Target, a bacterial FeoA domain protein: MSLTDVQGGKRVRFVAVDGGRVLQGRLAALGLVPGAEIQVVQNEGRGPVILSVGSSRMALGRGMADKILVI

Starting nanobody, numbered sequentially along its chain: QVQLQESGGGLVQAGGSLRLSCAASGSTSSIRTTGWYRQAPGKEREFVAAIKYNGRLFYADSVKGRFTISRDNAKNTVYLQMNSLKPEDTAVYYCAVNVKIGEYRTYWGQGTQVTVSS

Modelled complex:
């Protein structure tokens, strides 16, 4: 599933991104690499998805969140 | 509940092609993502490819350009076309679906063996 499908309060792992190497590099700089644990802090079904990776929090727009495959 | 049946595995020479099929039955309208994973002896299961209900495609870097995932909604079947096969593609290939029925759930098939000889 993608990040847009994950309920707030759940933990998932990064699997893949639908994007080229530039996007992959940007996500990697944020700690979003294959196998990384993601805590979904908030997902209200609209607006940004709030997540935590390591000690960092970030907001992803829903279009970007839909491109990130998790398990 | 969803049941998955993989098929299309077998023995093929390097450079050859195979098409895997994953036929889903049961509560198939709740499927959000169908994916392929593989596991070689002594290795961890790794991601290969996936297709979301909205048509978005995902591929592992190691298979991009060689493998194509597709879906036939009328048959509730997802295909993995594997071209330019290499010995390192040898593995048991598993189909998995992610469903949303209240909570997120994952269903796995039993796997199909793919063996690529040099």
């Amino acid at each position: 599933m993608s990040l847009t499908d994950v309920q707030g309060g759940k933990r998932v792992r990064f699997v893949a991104v639908d994007g080229g190497r530039v996007l992959q590099g940007r996500l990697a700089a944020l700690g979003l690499v294959p196998g990384a644990e993601i805590q979904v802090v908030q997902n209200e079904g609209r607006g940004p998805v709030i997540l935590s990776v390591g000690s960092s929090r970030m907001a992803l727009g829903r279009g970007m969140a839909d491109k990130i495959l998790v398990i | 509940q969803v049941q998955l049946q993989e098929s299309g595995g077998g023995l093929v020479q390097a450079g050859g092609s195979l098409r895997l099929s994953c036929a889903a039955s049961g509560s198939t309208s709740s499927i959000r993502t169908t994916g392929w994973y593989r596991q070689a002896p002594g290795k961890e299961r790794e991601f290969v490819a996936a297709i979301k209900y909205n048509g978005r495609l995902f591929y592992a870097d190691s298979v991009k350009g060689r493998f194509t995932i597709s879906r036939d909604n009328a048959k509730n079947t997802v295909y993995l076309q594997m071209n330019s096969l290499k010995p390192e593609d040898t593995a048991v290939y598993y189909c998995a679906v992610n469903v949303k029925i209240g909570e997120y759930r994952t269903y796995w098939g039993q796997g199909t063996q793919v063996t690529v000889s040099s």

All structures and effects on binding reported here come from computation, not experiment.

## Variant 1

For the T33W+F58V+Y104M variant, we'd expect weaker binding than for the starting design. Originally, Phe58 in CDR2 rests against target Val17, Asp18, Lys67 and Leu69, Tyr104 in CDR3 lies on target Met1, and Thr33 in CDR1 grazes Met1 and Leu69. The variant has no reliable bound structure, and no single mutation can be blamed.

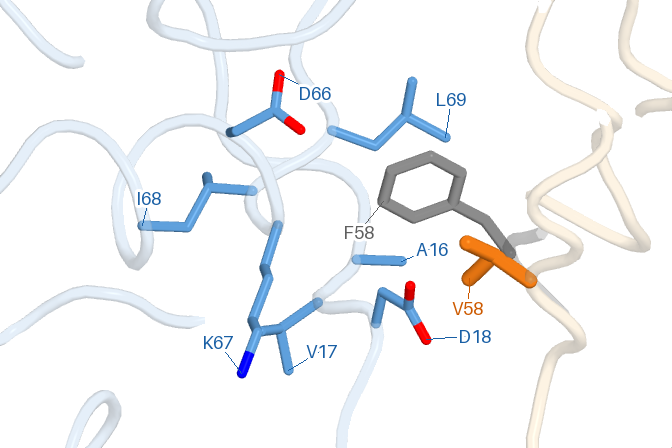
F58V beside target Val17, Asp18, Lys67 and Leu69, with the old side chain gray, the new one orange and target residues blue. The close-ups each come from a single predicted structure, whose polar contacts are dashed; only those that persist from model to model count as bonds in the text.

## Variant 2

R56F+F58L+N98L is predicted to impair binding severely. Arg56 in CDR2 forms salt bridges with target Asp18 and Asp66, while Asn98 in CDR3 hydrogen-bonds to the target's Met1 backbone. Their hydrophobic replacements can do neither, and the Phe58 ring is also gone. The variant's placement is uncertain, leaving each mutation's share unknown.

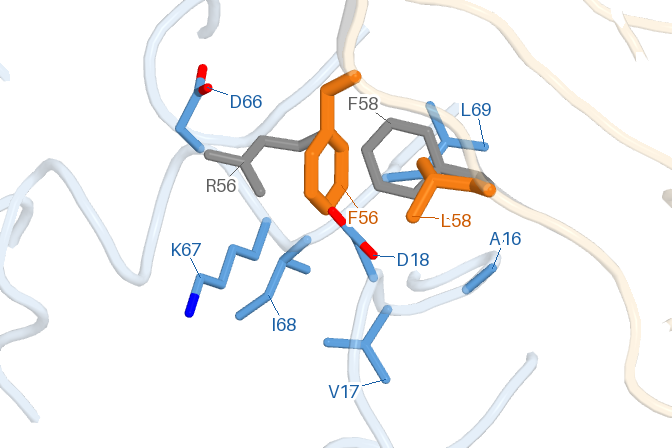
R56F and F58L overlaid on the earlier design's pose, near target Asp18, Asp66, Lys67 and Leu69.

## Variant 3

Under F58L alone, predicted affinity goes down. Leucine keeps the position hydrophobic, yet no dependable pose emerges. The target surface from Val17 and Asp18 to Lys67 and Leu69 may need the broad, flat face of a ring.

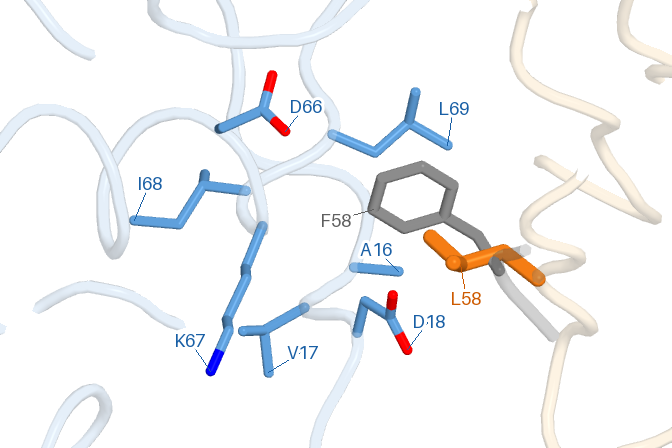
F58L with target Val17, Asp18, Lys67 and Leu69.

## Variant 4

N98Q is predicted to make the binder stick more tightly. Gln98 keeps the hydrogen bond to the target's Met1 backbone, adds one to the Val70 backbone, and nestles against Met1 and Ile71. Its extra methylene presumably supplies the reach.

Elsewhere, binder Tyr104 gains contact with target Asp5, while binder Arg32 loses its salt bridge to Asp5 and binder Asn54 its hydrogen bond to target Asp66. N98Q is carried forward.

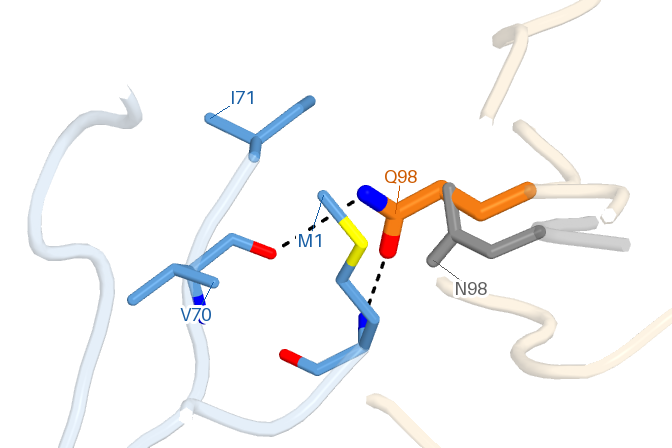
N98Q with target Met1, Val70 and Ile71.

## Variant 5

For the L57Y variant, we'd expect weaker binding than for the best design so far. Both side chains at this CDR2 position only brush target Asp18, so the contacts do not explain the decline.

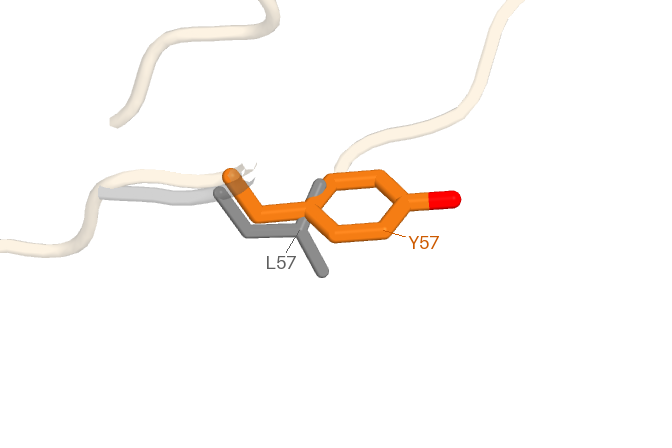
L57Y, with no target residue near enough to be drawn.

## Variant 6

T33I is expected to impair binding greatly. In the best design so far, Thr33 hydrogen-bonds to the target's Met1 backbone. Isoleucine has no hydroxyl and makes only glancing contact with Met1 and Leu69, and binder Gln98 loses its packing against target Ile71. A small hydrogen-bonding side chain appears to suit this spot better than added hydrophobic bulk.

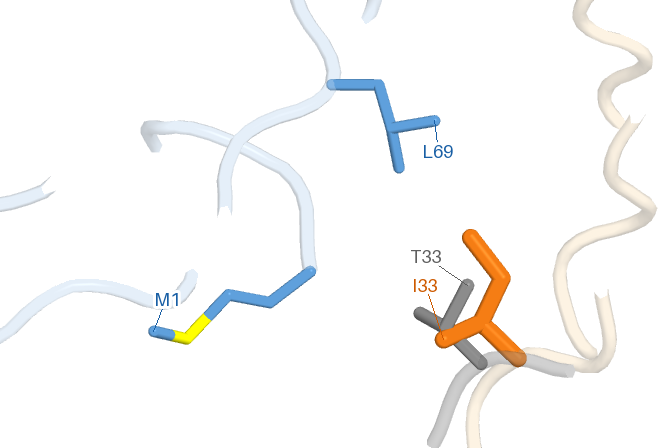
T33I with target Met1 and Leu69.

## Variant 7

Under F58D, computed affinity falls sharply. The ring covering target Val17, Asp18, Lys67 and Leu69 gives way to a short carboxylate, and the binder cannot be placed with confidence. Aspartate likely offers little to the hydrophobic residues and may be repelled by Asp18.

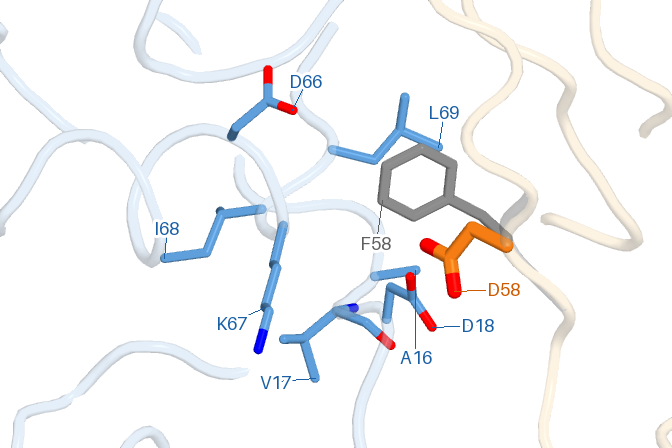
F58D overlaid on the earlier design's pose, near target Val17, Asp18, Lys67 and Leu69.

## Variant 8

Put simply, Q98W is expected to loosen the binder's hold. Tryptophan still lies against target Ile71, but gives up glutamine's packing on Met1 and its hydrogen bonds to the Met1 and Val70 backbones. Binder Arg32 and Asn54 regain their links to target Asp5 and Asp66, and binder Phe58 picks up target Ile68, but these gains apparently do not compensate.

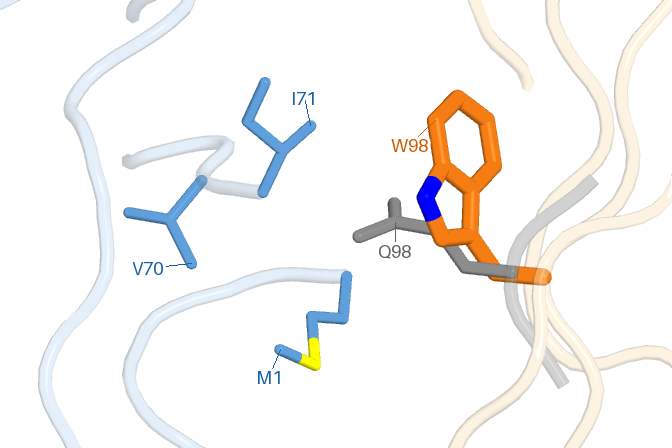
Q98W with target Met1, Val70 and Ile71.

## Variant 9

For the T33N+E103G+Y104F variant, we'd expect weaker binding than for the best design so far. Asn33 touches target Met1 without threonine's backbone hydrogen bond. Glycine at CDR3 position 103 removes a salt bridge to target Lys10, and Phe104 retains Met1 but not Asp5. Any of these losses could contribute.

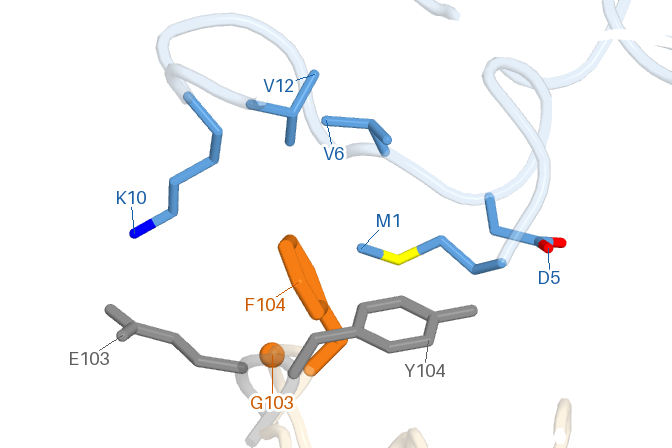
E103G and Y104F with target Met1, Asp5 and Lys10.

## Variant 10

F58L+Y104I+T106Y is predicted to weaken binding by a wide margin. It alters three packing sites: Phe58 on the target patch around Leu69, Tyr104 on target Met1 and Asp5, and CDR3 Thr106 on target Ile71. No trustworthy pose results. F58L is unfavorable alone, but the roles of the other two mutations are unresolved.

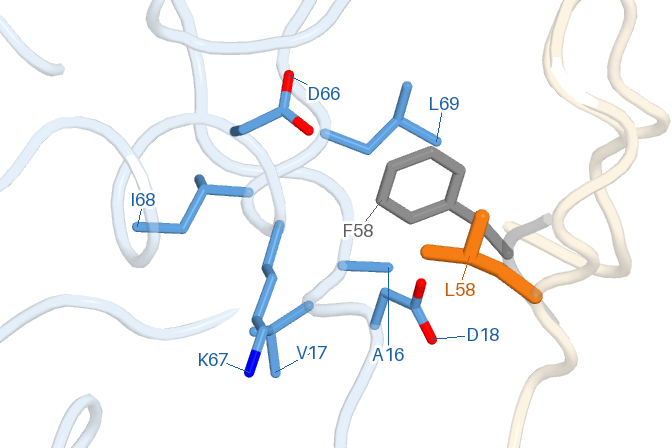
F58L near target Val17, Asp18, Lys67 and Leu69.

## Variant 11

Under Y104R, predicted affinity goes up. Arginine keeps tyrosine's packing on target Met1 and trades the Asp5 contact for a hydrogen bond to the backbone of target Arg11. Its long, flexible side chain seems suited to lying along one residue while bonding to another. Binder Arg32 also settles against Met1, and binder Asn54 recovers its hydrogen bond to target Asp66. Y104R joins N98Q in the best design so far.

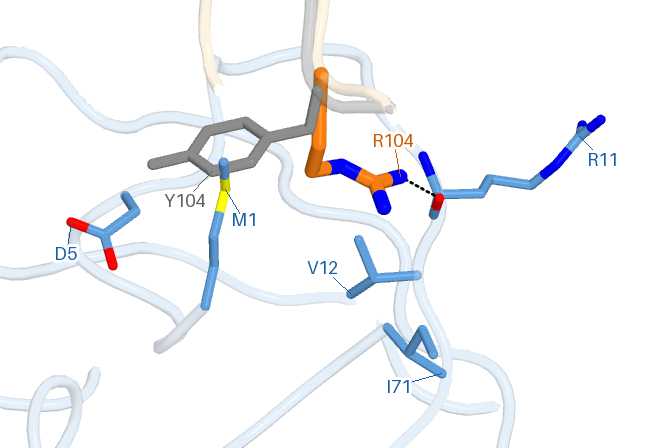
Y104R with target Met1, Asp5 and Arg11.

## Variant 12

Put simply, T106V should leave the binder sticking about as before, according to the prediction. Replacing the hydroxyl with a methyl turns a now marginal contact with target Ile71 into proper packing, but this brings no clear benefit. Thr106 stays.

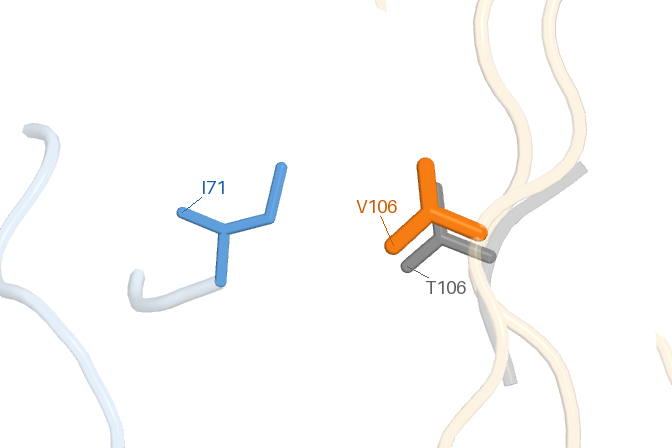
T106V beside target Ile71.

## Variant 13

For the V99I variant, we'd expect binding on par with that of the best design so far. Both valine and isoleucine at this CDR3 position merely skim target Met1, so the extra carbon seems to find little to engage. The mutation is not kept.

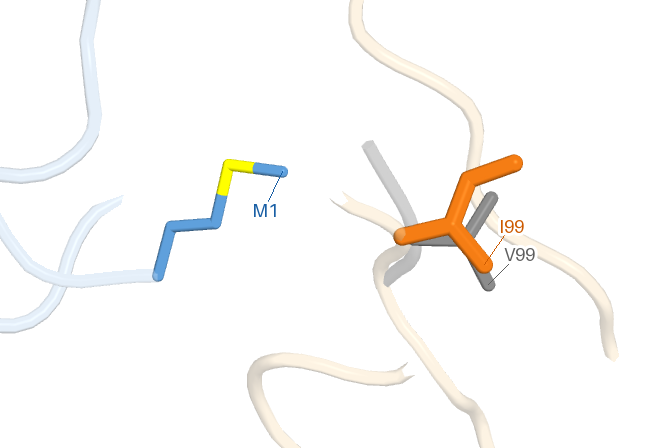
V99I beside target Met1.

## Variant 14

Y53D+V99I+I101L is predicted to improve binding. In CDR2, Asp53 loses tyrosine's faint contact with target Asp5. In CDR3, Ile99 still only skims target Met1, and position 101 has no lasting target contact before or after. These contacts do not account for the gain. V99I is neutral alone and the other two are not tested separately, so none can take the credit. All three are carried forward.

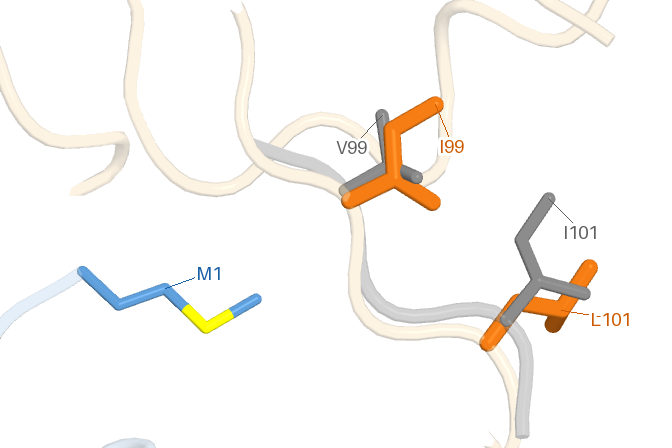
V99I and I101L with target Met1.

## Variant 15

Under Q98E+I99V+R104Y, modelled affinity drops steeply. Glu98 keeps its contacts with target Met1 but loses Val70 and Ile71, perhaps because a carboxylate cannot donate a hydrogen bond as an amide does. Val99 drifts out of contact, and Tyr104 exchanges the bond to the target's Arg11 backbone for packing on Asp5.

Binder Arg32, Thr33 and Lys100 also lose interactions with Met1. The grip on the target's N-terminus thus appears to loosen broadly, though the mutations' effects cannot be separated.

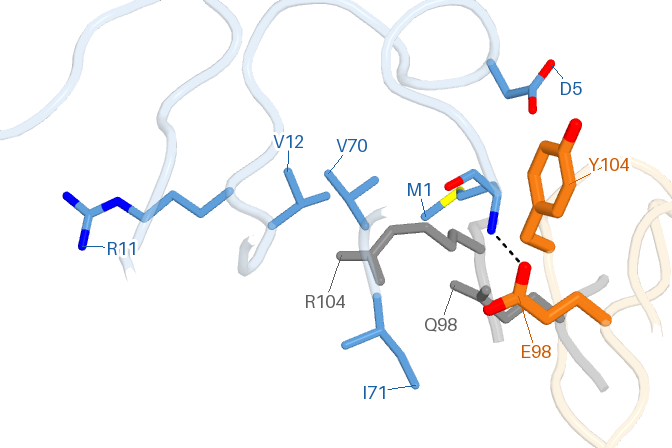
Q98E and R104Y with target Met1, Asp5, Arg11, Val70 and Ile71.

## Variant 16

R32E is predicted to make the binder stick less tightly. Like arginine, glutamate at this CDR1 position rests on target Met1, but it also presses against Asp5, bringing two negative charges together. Binder Lys100 loses both its Met1 packing and its hydrogen bond to the Asp5 backbone. Charge repulsion is a plausible cause, and Arg32 stays.

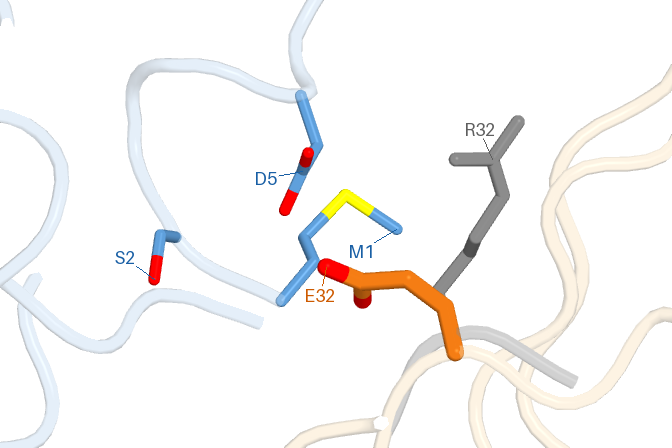
R32E with target Met1, Ser2 and Asp5.

## What the predictions favor

The best design overall is variant 14, carrying Y53D+N98Q+V99I+I101L+Y104R. Its modelled interface is confident, and its predicted binding is far stronger than the starting design's.

Final sequence: QVQLQESGGGLVQAGGSLRLSCAASGSTSSIRTTGWYRQAPGKEREFVAAIKDNGRLFYADSVKGRFTISRDNAKNTVYLQMNSLKPEDTAVYYCAVQIKLGERRTYWGQGTQVTVSS

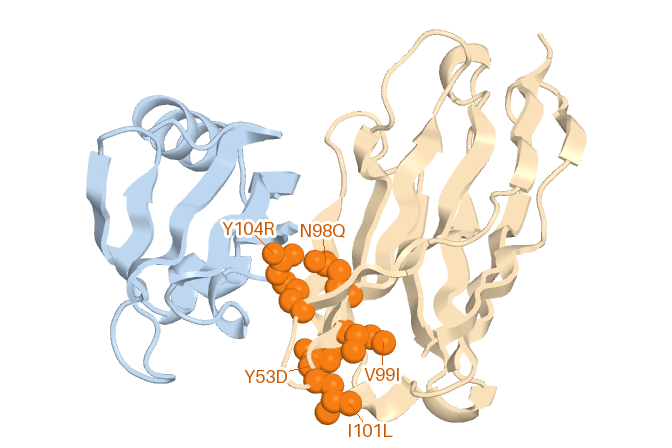
The final complex, with the target pale blue, the binder pale orange and side chains that differ from the start as orange spheres.

The predictions favor surrounding target Met1 with side chains that pack and hydrogen-bond to nearby backbone. On the binder, this means a small hydroxyl-bearing residue at 33, a long neutral amide at 98 that also reaches target Val70 and Ile71, and arginine at 104 reaching target Arg11. Binder Arg32 and Lys100 complete the enclosure.

They also favor an aromatic ring at binder position 58, over target Val17, Asp18, Lys67 and Leu69. Framework Tyr37, Phe47 and Trp108 cover target Val15, Ala16, Leu69 and Ile71 between them, while binder Lys52 and Arg56 supply positive charge for target Asp5, Asp18 and Asp66. Of these five, only Arg56 is mutated, and never alone, so their importance is inferred from contacts.

The changes to avoid are a smaller, nonaromatic side chain at binder position 58, an acid at 32 beside target Asp5, tyrosine at 57, and hydrophobic replacements that sacrifice the backbone hydrogen bonds at 33 or 98.